The target is an ArsR family transcriptional regulator from a Candidatus Bathyarchaeota archaeon.

Target sequence (residues unprefixed): MEIEEVFSSKPRMKILRLVARLGALNVSDIARRIKLNYSTTNQHLKLLEAEGILQQRVYGRIRIYRFNDGAPKAIAVKNLIETWEQNK

Starting antibody Fv (heavy chain H: and light chain L:, each numbered sequentially): VH: EVQLVESGGDLVKPGGSLKLSCAASGFAFNLYAMSWVRQTPDKRLEWVATISRDGSSKYYPDTVKGRFTISRDNAKNTLYLQMSSLKSEDTAMYYCTRAYGYDDEVYSYMAYWGQGTSVTVSS VL: NIMMTQSPSSLAVSAGEKVTMNCKSSQSFYDDDIDLYRLAWYQQKPGQSPKLLIYWGFLQASGVPDRFTGSGSGTDFTLTISSVQTEDLAVYYCHQTDPDGQNTFGGGTKLEIK

Predicted starting complex, target first:
């Protein structure tokens, strides 16, 4: 997926900023905090997982997303967000 | 790479004072809550203090409240612990720690730990 | 206020064996606001600083081998090592943060390798 397609979505950018800030979150909590329904939120999360930026962990019925810290794309995105937040 | 380096540990007498420092590098220091955790000679871990990313909120257990002050200098990427009225039970290895995420309100897992600095309180 | 109890205080096993250790709290680890458990496990190898191993009760920290798993619910949690390696010799601590920002550690479980 092209970089502009990944980063042109406000919901996806809100998800990335939220996960960077909190470290890891379950899907329901992400949906509540960005004010989207569960299904739409899950679609964005699956896209970010498929791009190797986030990774999912499953424990029973709880699905958690966090940055994929070993992946170069995930490291770069997290660094972008942190640099931006540090200099606001 | 996240690095935390503590310094300032020493041998002090009961009733004395000591200021510990923690030099931080490899991350956006001013975004993260920071904590001090100590390990007593019997290997028990005890949380000592937490400070929010801008320093506006500080948290202590009752065992050190009123005697210890956590502070930070975000321009110098340095965390401090000012200790006063020291007691023998304050003898421990003191670790500087960083939170996992950078939201002061949510979670304070000690994701990164320094090497520690040793404090001995003895007559 | 929170009391945290770990068991056993120590154990010794051979490499390749399965190990379980327990953490109990006087207060539930569950946080209703985030639907997650505020329970972490730390590993401290001899001569080293503690290292975050498991957080939110079951989520492995980055770089932690899959043989380490957290499980449990309510006030009772377990750390399991499915096939112990010699490098797993350490003391393991559980930890809870309450909503008021107070932090409590368990007394630790010392794991030795025969």
């Amino acid at each position: 997926m092209e970089i502009e397609e990944v980063f042109s979505s406000k919901p996806r950018m809100k998800i990335l900023r939220l996960v960077a800030r909190l470290g890891a979150l379950n899907v329901s909590d992400i949906a509540r905090r960005i004010k989207l329904n569960y299904s739409t939120t899950n679609q964005h999360l699956k896209l970010l997982e498929a791009e190797g930026i986030l990774q999912q962990r499953v424990y029973g019925r709880i699905r958690i997303y966090r940055f994929n810290d070993g992946a170069p794309k995930a490291i770069a995105v997290k660094n972008l967000i942190e640099t931006w937040e540090q200099n606001k | 790479e996240v690095q935390l380096v503590e310094s300032g540990g020493d041998l002090v007498k009961p009733g004395g004072s000591l200021k510990l420092s923690c030099a931080a590098s490899g991350f956006a220091f001013n975004l993260y809550a920071m904590s001090w955790v100590r390990q007593t000679p019997d290997k028990r871990l005890e949380w000592v203090a937490t400070i929010s990313r801008d320093g506006s909120s500080k948290y202590y257990p009752d065992t050190v409240k009123g005697r210890f002050t956590i502070s930070r200098d975000n321009a110098k990427n340095t965390l401090y612990l000012q200790m006063s009225s020291l007691k023998s039970e304050d003898t421990a290895m003191y670790y500087c720690t960083r939170a996992y995420g950078y939201d002061d309100e949510v979670y304070s897992y000690m994701a990164y730990w320094g090497q520690g600095t040793s404090v001995t309180v003895s007559s | 206020n929170i009391m945290m109890t770990q068991s056993p205080s120590s154990l010794a096993v051979s490499a390749g064996e399965k190990v379980t250790m327990n953490c109990k709290s006087s207060q539930s680890f569950y946080d209703d606001d985030i639907d997650l458990y505020r329970l972490a496990w730390y590993q401290q190898k001899p001569g080293q600083s503690p290292k975050l191993l498991i957080y939110w009760g079951f989520l492995q920290a980055s770089g932690v081998p899959d043989r380490f798993t957290g499980s449990g619910s309510g006030t009772d949690f377990t750390l399991t090592i499915s096939s112990v390696q010699t490098e797993d010799l350490a003391v393991y601590y559980c930890h809870q943060t309450d909503p008021d920002g107070q932090n409590t550690f368990g007394g630790g479980t010392k794991l030795e390798i025969k």

All structures and binding effects here are computed predictions, untested by experiment.

## H:A28P

Problem: H:A28, in CDR-H1, rests against the target's Q86. What does H:A28P do?

Solution: Predicted affinity is about unchanged, so the starting design remains the running best. Proline touches E82 as well as Q86, apparently to little effect.

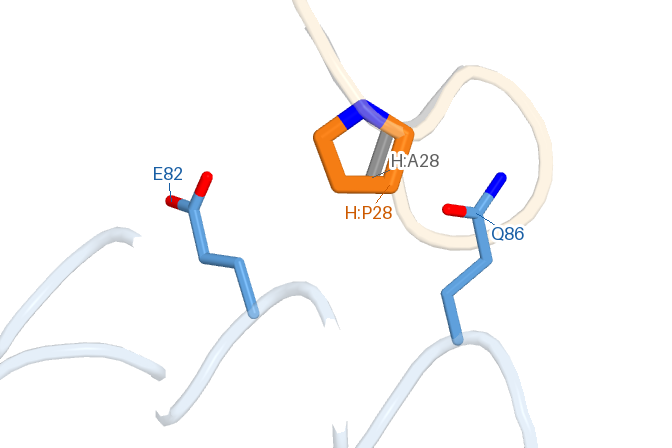
H:A28P beside E82 and Q86, with the old side chain gray, the new one orange and target residues blue. Dashes in these pictures mark polar contacts in a single prediction; a bond that most other predictions lack is treated as absent in the text.

## L:S62G

Problem: L:S62, in CDR-L2, lies against D69 in a target loop. Does L:S62G matter?

Solution: The variant ranks about the same and is set aside. Glycine loses the contact, which suggests it contributes little.

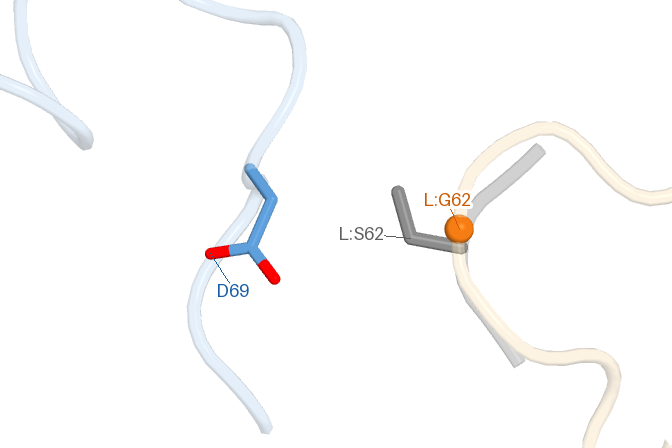
L:S62G beside the target's D69.

## L:I34R

Problem: L:I34, in CDR-L1, hydrogen-bonds through its backbone to N26. How does L:I34R fare?

Solution: Predicted affinity increases greatly, making this the running best. Arginine keeps that bond and adds hydrogen bonds to the backbone of L22 and A24. Neighboring L:D33 gains a backbone bond to N26 and a salt bridge with R33, though it nears the like-charged D29. Arginine's long, hydrogen-donating side chain probably reaches carbonyls that isoleucine cannot satisfy.

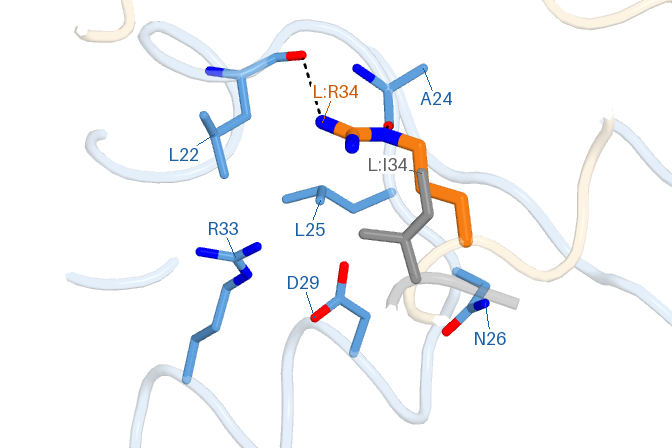
L:I34R among the target's L22, A24, N26 and D29.

## H:A28F

Problem: H:A28 touches only Q86. What comes of the bulkier H:A28F?

Solution: The ranking hardly moves, and alanine stays. The ring spans E82, T83 and Q86, but H:L31 loses Q86, perhaps offsetting the added contact.

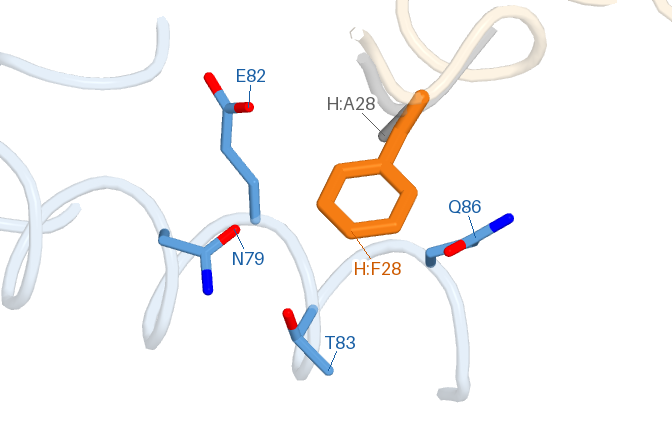
H:A28F beside the target's E82, T83 and Q86.

## H:G101T

Problem: H:G101, in CDR-H3, only grazes R21. What follows from H:G101T?

Solution: This variant ranks higher and becomes the running best. Threonine settles against L22, plausibly covering nonpolar surface that glycine leaves open.

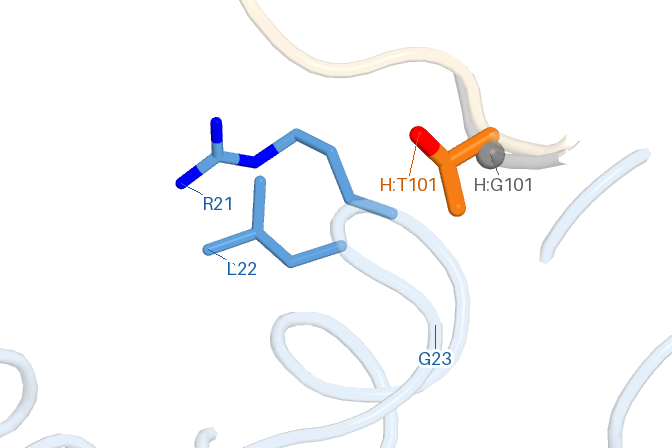
H:G101T with the target's R21, L22 and G23.

## L:L36A

Problem: L:L36, in CDR-L1, leans on I64 in a target strand. How does L:L36A compare?

Solution: Predicted affinity decreases, so leucine stays. Alanine makes no lasting contact, L:D33 and L:R34 lose their bonds to N26, and L:R34 loses a salt bridge it has with D29 in the running best. New CDR-L2 contacts do not compensate. Leucine likely both covers hydrophobic surface and steadies its loop.

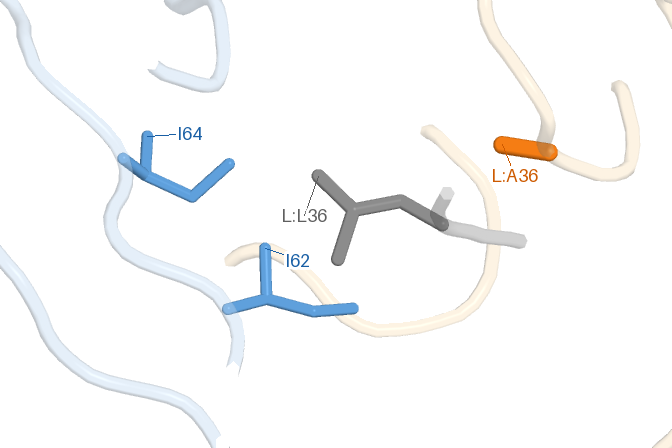
L:L36A beside the target's I62 and I64.

## H:A28F with H:T101

Problem: H:A28 still meets Q86. What does H:A28F do now that H:T101 is present?

Solution: Again the variant ranks about level and is not kept. Phenylalanine covers E82, T83 and Q86, and H:Y102 gains E85, but H:Y32 stops packing against E82, possibly an even trade.

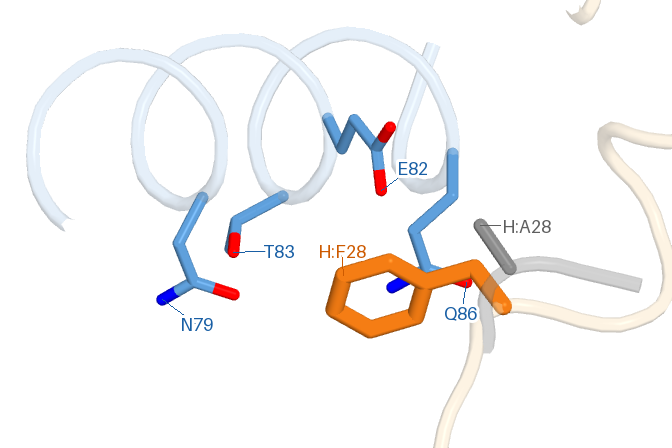
H:A28F near the target's N79, E82, T83 and Q86.

## H:A28F, H:Y100M and L:Q60E

Problem: H:A28 touches Q86, H:Y100 in CDR-H3 touches G23, and L:Q60 in CDR-L2 hydrogen-bonds to R57 and, through its backbone, R66. What if H:A28F, H:Y100M and L:Q60E come together?

Solution: Predicted affinity increases, and all three swaps enter the running best. H:F28 repeats its earlier contacts, while H:M100 has no stable target partner. L:E60 keeps the backbone bond and forms salt bridges with R57 and R66. That charge pairing is a plausible cause, since H:A28F alone is neutral, but neither of the other swaps is tested separately.

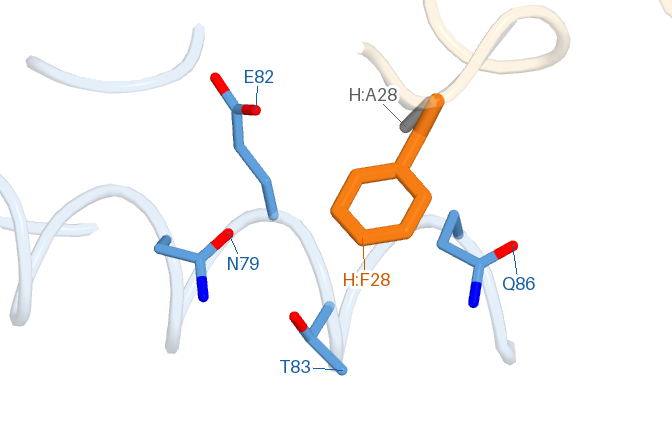
H:A28F with the target's E82, T83 and Q86.

## H:F28L, H:L31M and H:Y102E

Problem: H:F28 covers E82, T83 and Q86, and nearby H:L31 covers E82, E85 and Q86. H:Y102, in CDR-H3, lies against A20, R21, E82 and E85. How do H:F28L, H:L31M and H:Y102E fare together?

Solution: The variant ranks far lower and is dropped. H:L28 retains only Q86, H:M31 loses steady contact, and H:Y32 loses its hydrogen bond to E82. H:E102 holds only R21 and brings negative charge near E82. Lost packing and repulsion probably both contribute, though the swaps cannot be judged individually.

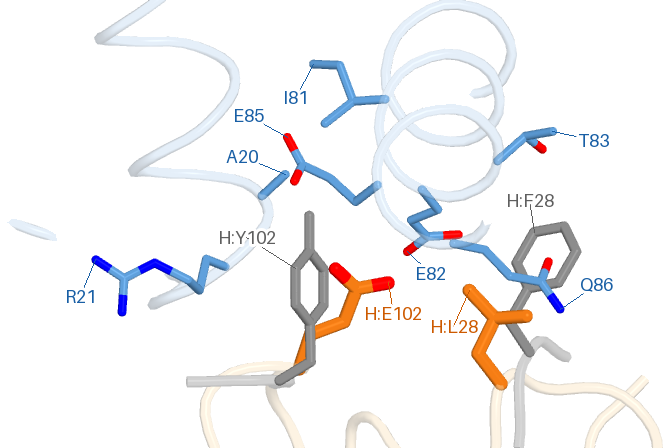
H:Y102E and H:F28L with the target's A20, R21, E82, E85 and Q86.

## H:Y102W

Problem: H:Y102 sits among A20, R21, E82 and E85, bonding backbone to backbone with R21. What does H:Y102W change?

Solution: Predicted affinity decreases, and tyrosine stays. Tryptophan keeps those contacts, adds I81 and hydrogen-bonds to A20's backbone, so its own contacts do not explain the result. Its bulk may shift the wider fit: H:R53 gains a salt bridge with E85, but H:L31 loses Q86 and L:R34 loses D29.

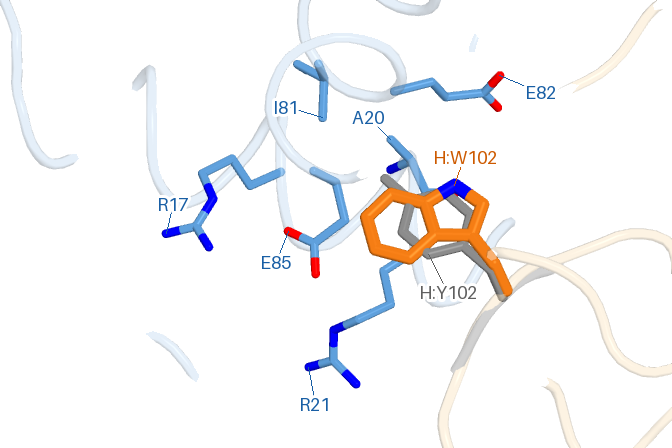
H:Y102W among the target's A20, R21, I81, E82 and E85.

## L:S62Y

Problem: L:S62 now just brushes D69. Does L:S62Y make a difference?

Solution: With predicted affinity essentially level, serine stays. Tyrosine lies against D69 and G70, while L:R34 loses its salt bridge with D29, perhaps cancelling any gain.

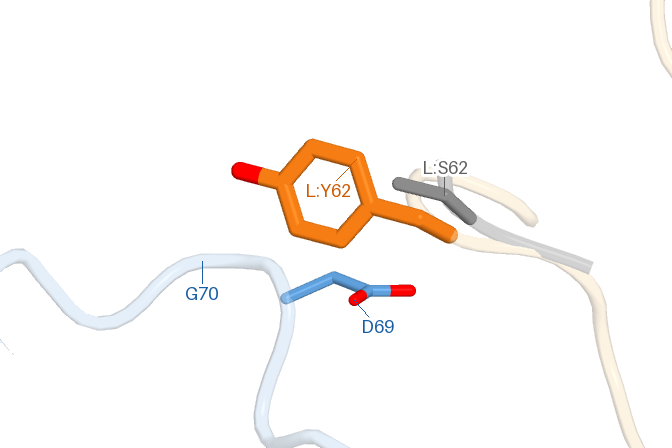
L:S62Y beside the target's D69 and G70.

## L:D35V

Problem: L:D35, in CDR-L1, touches the nonpolar I62. How does L:D35V rank?

Solution: It ranks about the same and is not carried forward. Valine also touches I62, but L:D33 loses its salt bridge with R33 and L:R34 its bond to L22. Less repulsion between L:D33 and D29 may balance those losses.

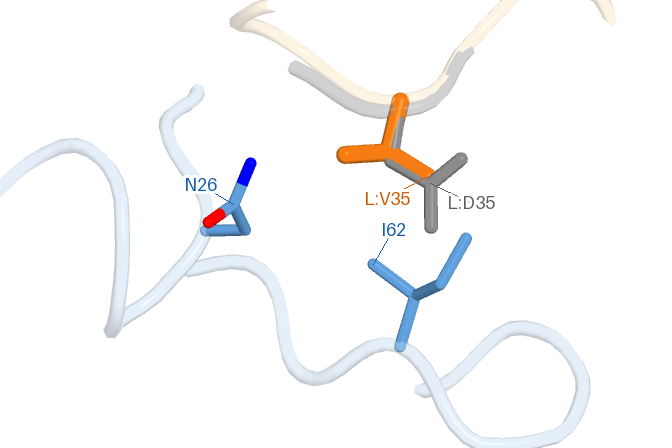
L:D35V with the target's N26 and I62.

## L:R34E

Problem: L:R34 hydrogen-bonds to L22, A24 and N26, touches L25 and pairs with D29, close to the like-charged R33. What happens when L:R34E reverses its charge?

Solution: Predicted affinity decreases, so arginine stays. Glutamate still engages L25 and N26, but loses the bonds to L22 and A24 and presses against D29. The likely costs are repulsion and an inability to donate hydrogen bonds.

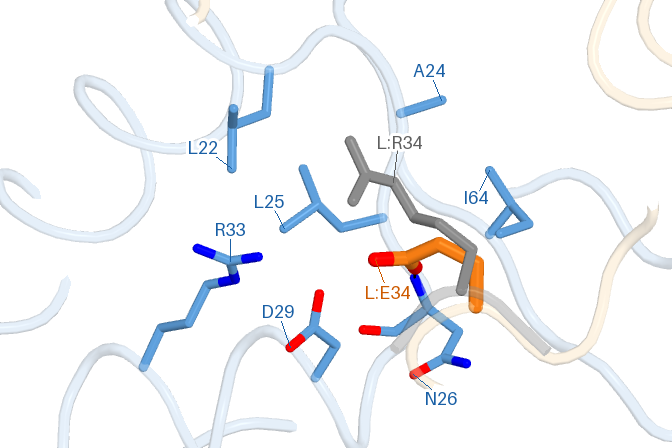
L:R34E among the target's L22, A24, L25, N26 and D29.

## L:R34Y

Problem: The side chain of L:R34 reaches L22, A24, L25 and D29. How does the uncharged, aromatic L:R34Y compare?

Solution: It ranks lower, leaving the running best as it is. Tyrosine keeps only L25 and the backbone bond to N26, while L:D33 loses N26 and R32. Size alone apparently cannot replace arginine's charge and hydrogen bonding.

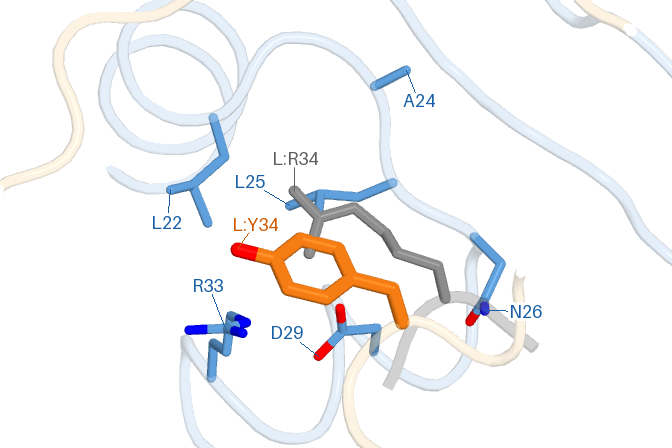
L:R34Y near the target's L22, A24, L25, N26 and D29.

## H:Y32E

Problem: H:Y32, in CDR-H1, hydrogen-bonds to E82. What is the effect of H:Y32E?

Solution: Predicted affinity decreases sharply, and the swap is discarded. A like charge replaces the bond to E82. CDR-H3 also shifts: H:T101 loses L22, and H:Y102 loses A20 and its backbone bond with R21. Repulsion probably unsettles both loops.

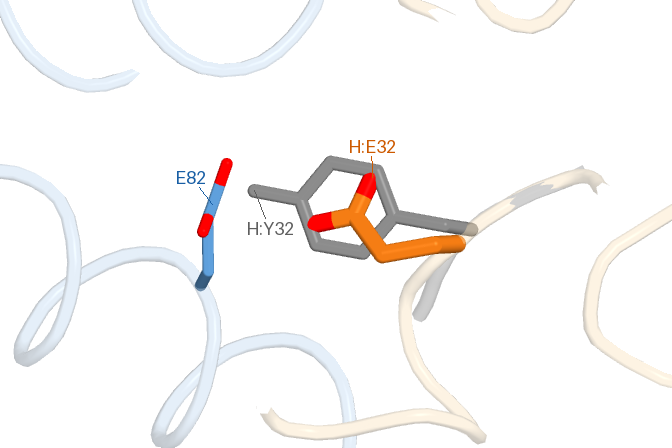
H:Y32E beside the target's E82, with the old binder overlaid on the new pose.

## H:Y102F, L:R34H and L:S62I

Problem: H:Y102 contacts A20, R21, E82 and E85, L:R34 engages L22, A24, L25, N26 and D29, and L:S62 skims D69. What do H:Y102F, L:R34H and L:S62I do together?

Solution: The combination ranks lower and is not kept. Phenylalanine preserves tyrosine's contacts and isoleucine rests on D69, but histidine holds only A24 and N26. Losing arginine is the likeliest cause, in line with the other L:R34 swaps, although it is not isolated here.

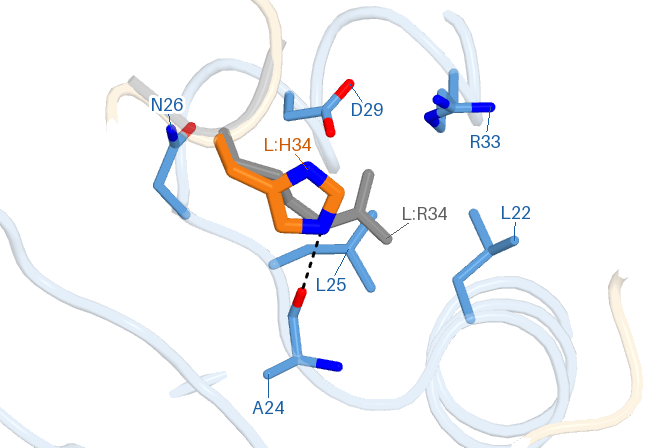
L:R34H among the target's L22, A24, N26 and D29.

## The overall best

The best design carries L:I34R, H:G101T, H:A28F, H:Y100M and L:Q60E, and ranks far higher than the start.

Final sequence: VH: EVQLVESGGDLVKPGGSLKLSCAASGFFFNLYAMSWVRQTPDKRLEWVATISRDGSSKYYPDTVKGRFTISRDNAKNTLYLQMSSLKSEDTAMYYCTRAMTYDDEVYSYMAYWGQGTSVTVSS VL: NIMMTQSPSSLAVSAGEKVTMNCKSSQSFYDDDRDLYRLAWYQQKPGQSPKLLIYWGFLEASGVPDRFTGSGSGTDFTLTISSVQTEDLAVYYCHQTDPDGQNTFGGGTKLEIK

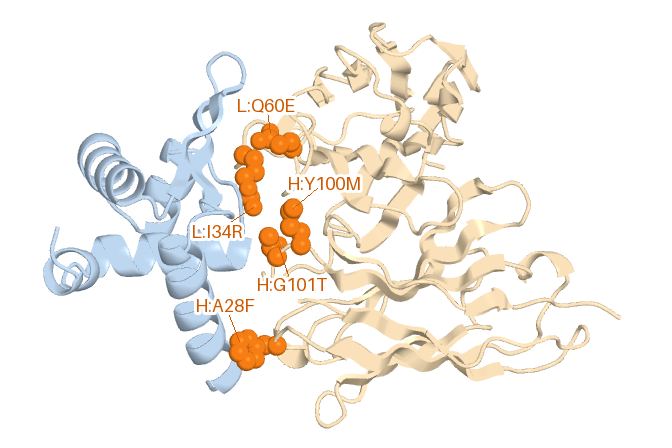
The final complex, with the target pale blue, the binder pale orange and changed side chains as orange spheres.

On the light chain, the predictions favor L:R34, a long, positive hydrogen-bond donor facing D29 and the backbone of L22 and A24, and the sizable hydrophobic L:L36 against I62 and I64. Acidic L:E60 appears to suit R57 and R66, though the evidence comes from a combined variant.

On the heavy chain, they favor compact H:T101 against L22, H:Y32 donating a hydrogen bond to E82, and a tyrosine-sized ring at H:102. H:L31 supplies packing along the target's E82–Q86 helix.

They argue against acids facing E82, an acid or tyrosine at L:34, trimming L:L36, and tryptophan at H:102. The single swaps at H:28, L:35 and L:62 change little, so extra contact alone need not increase predicted affinity.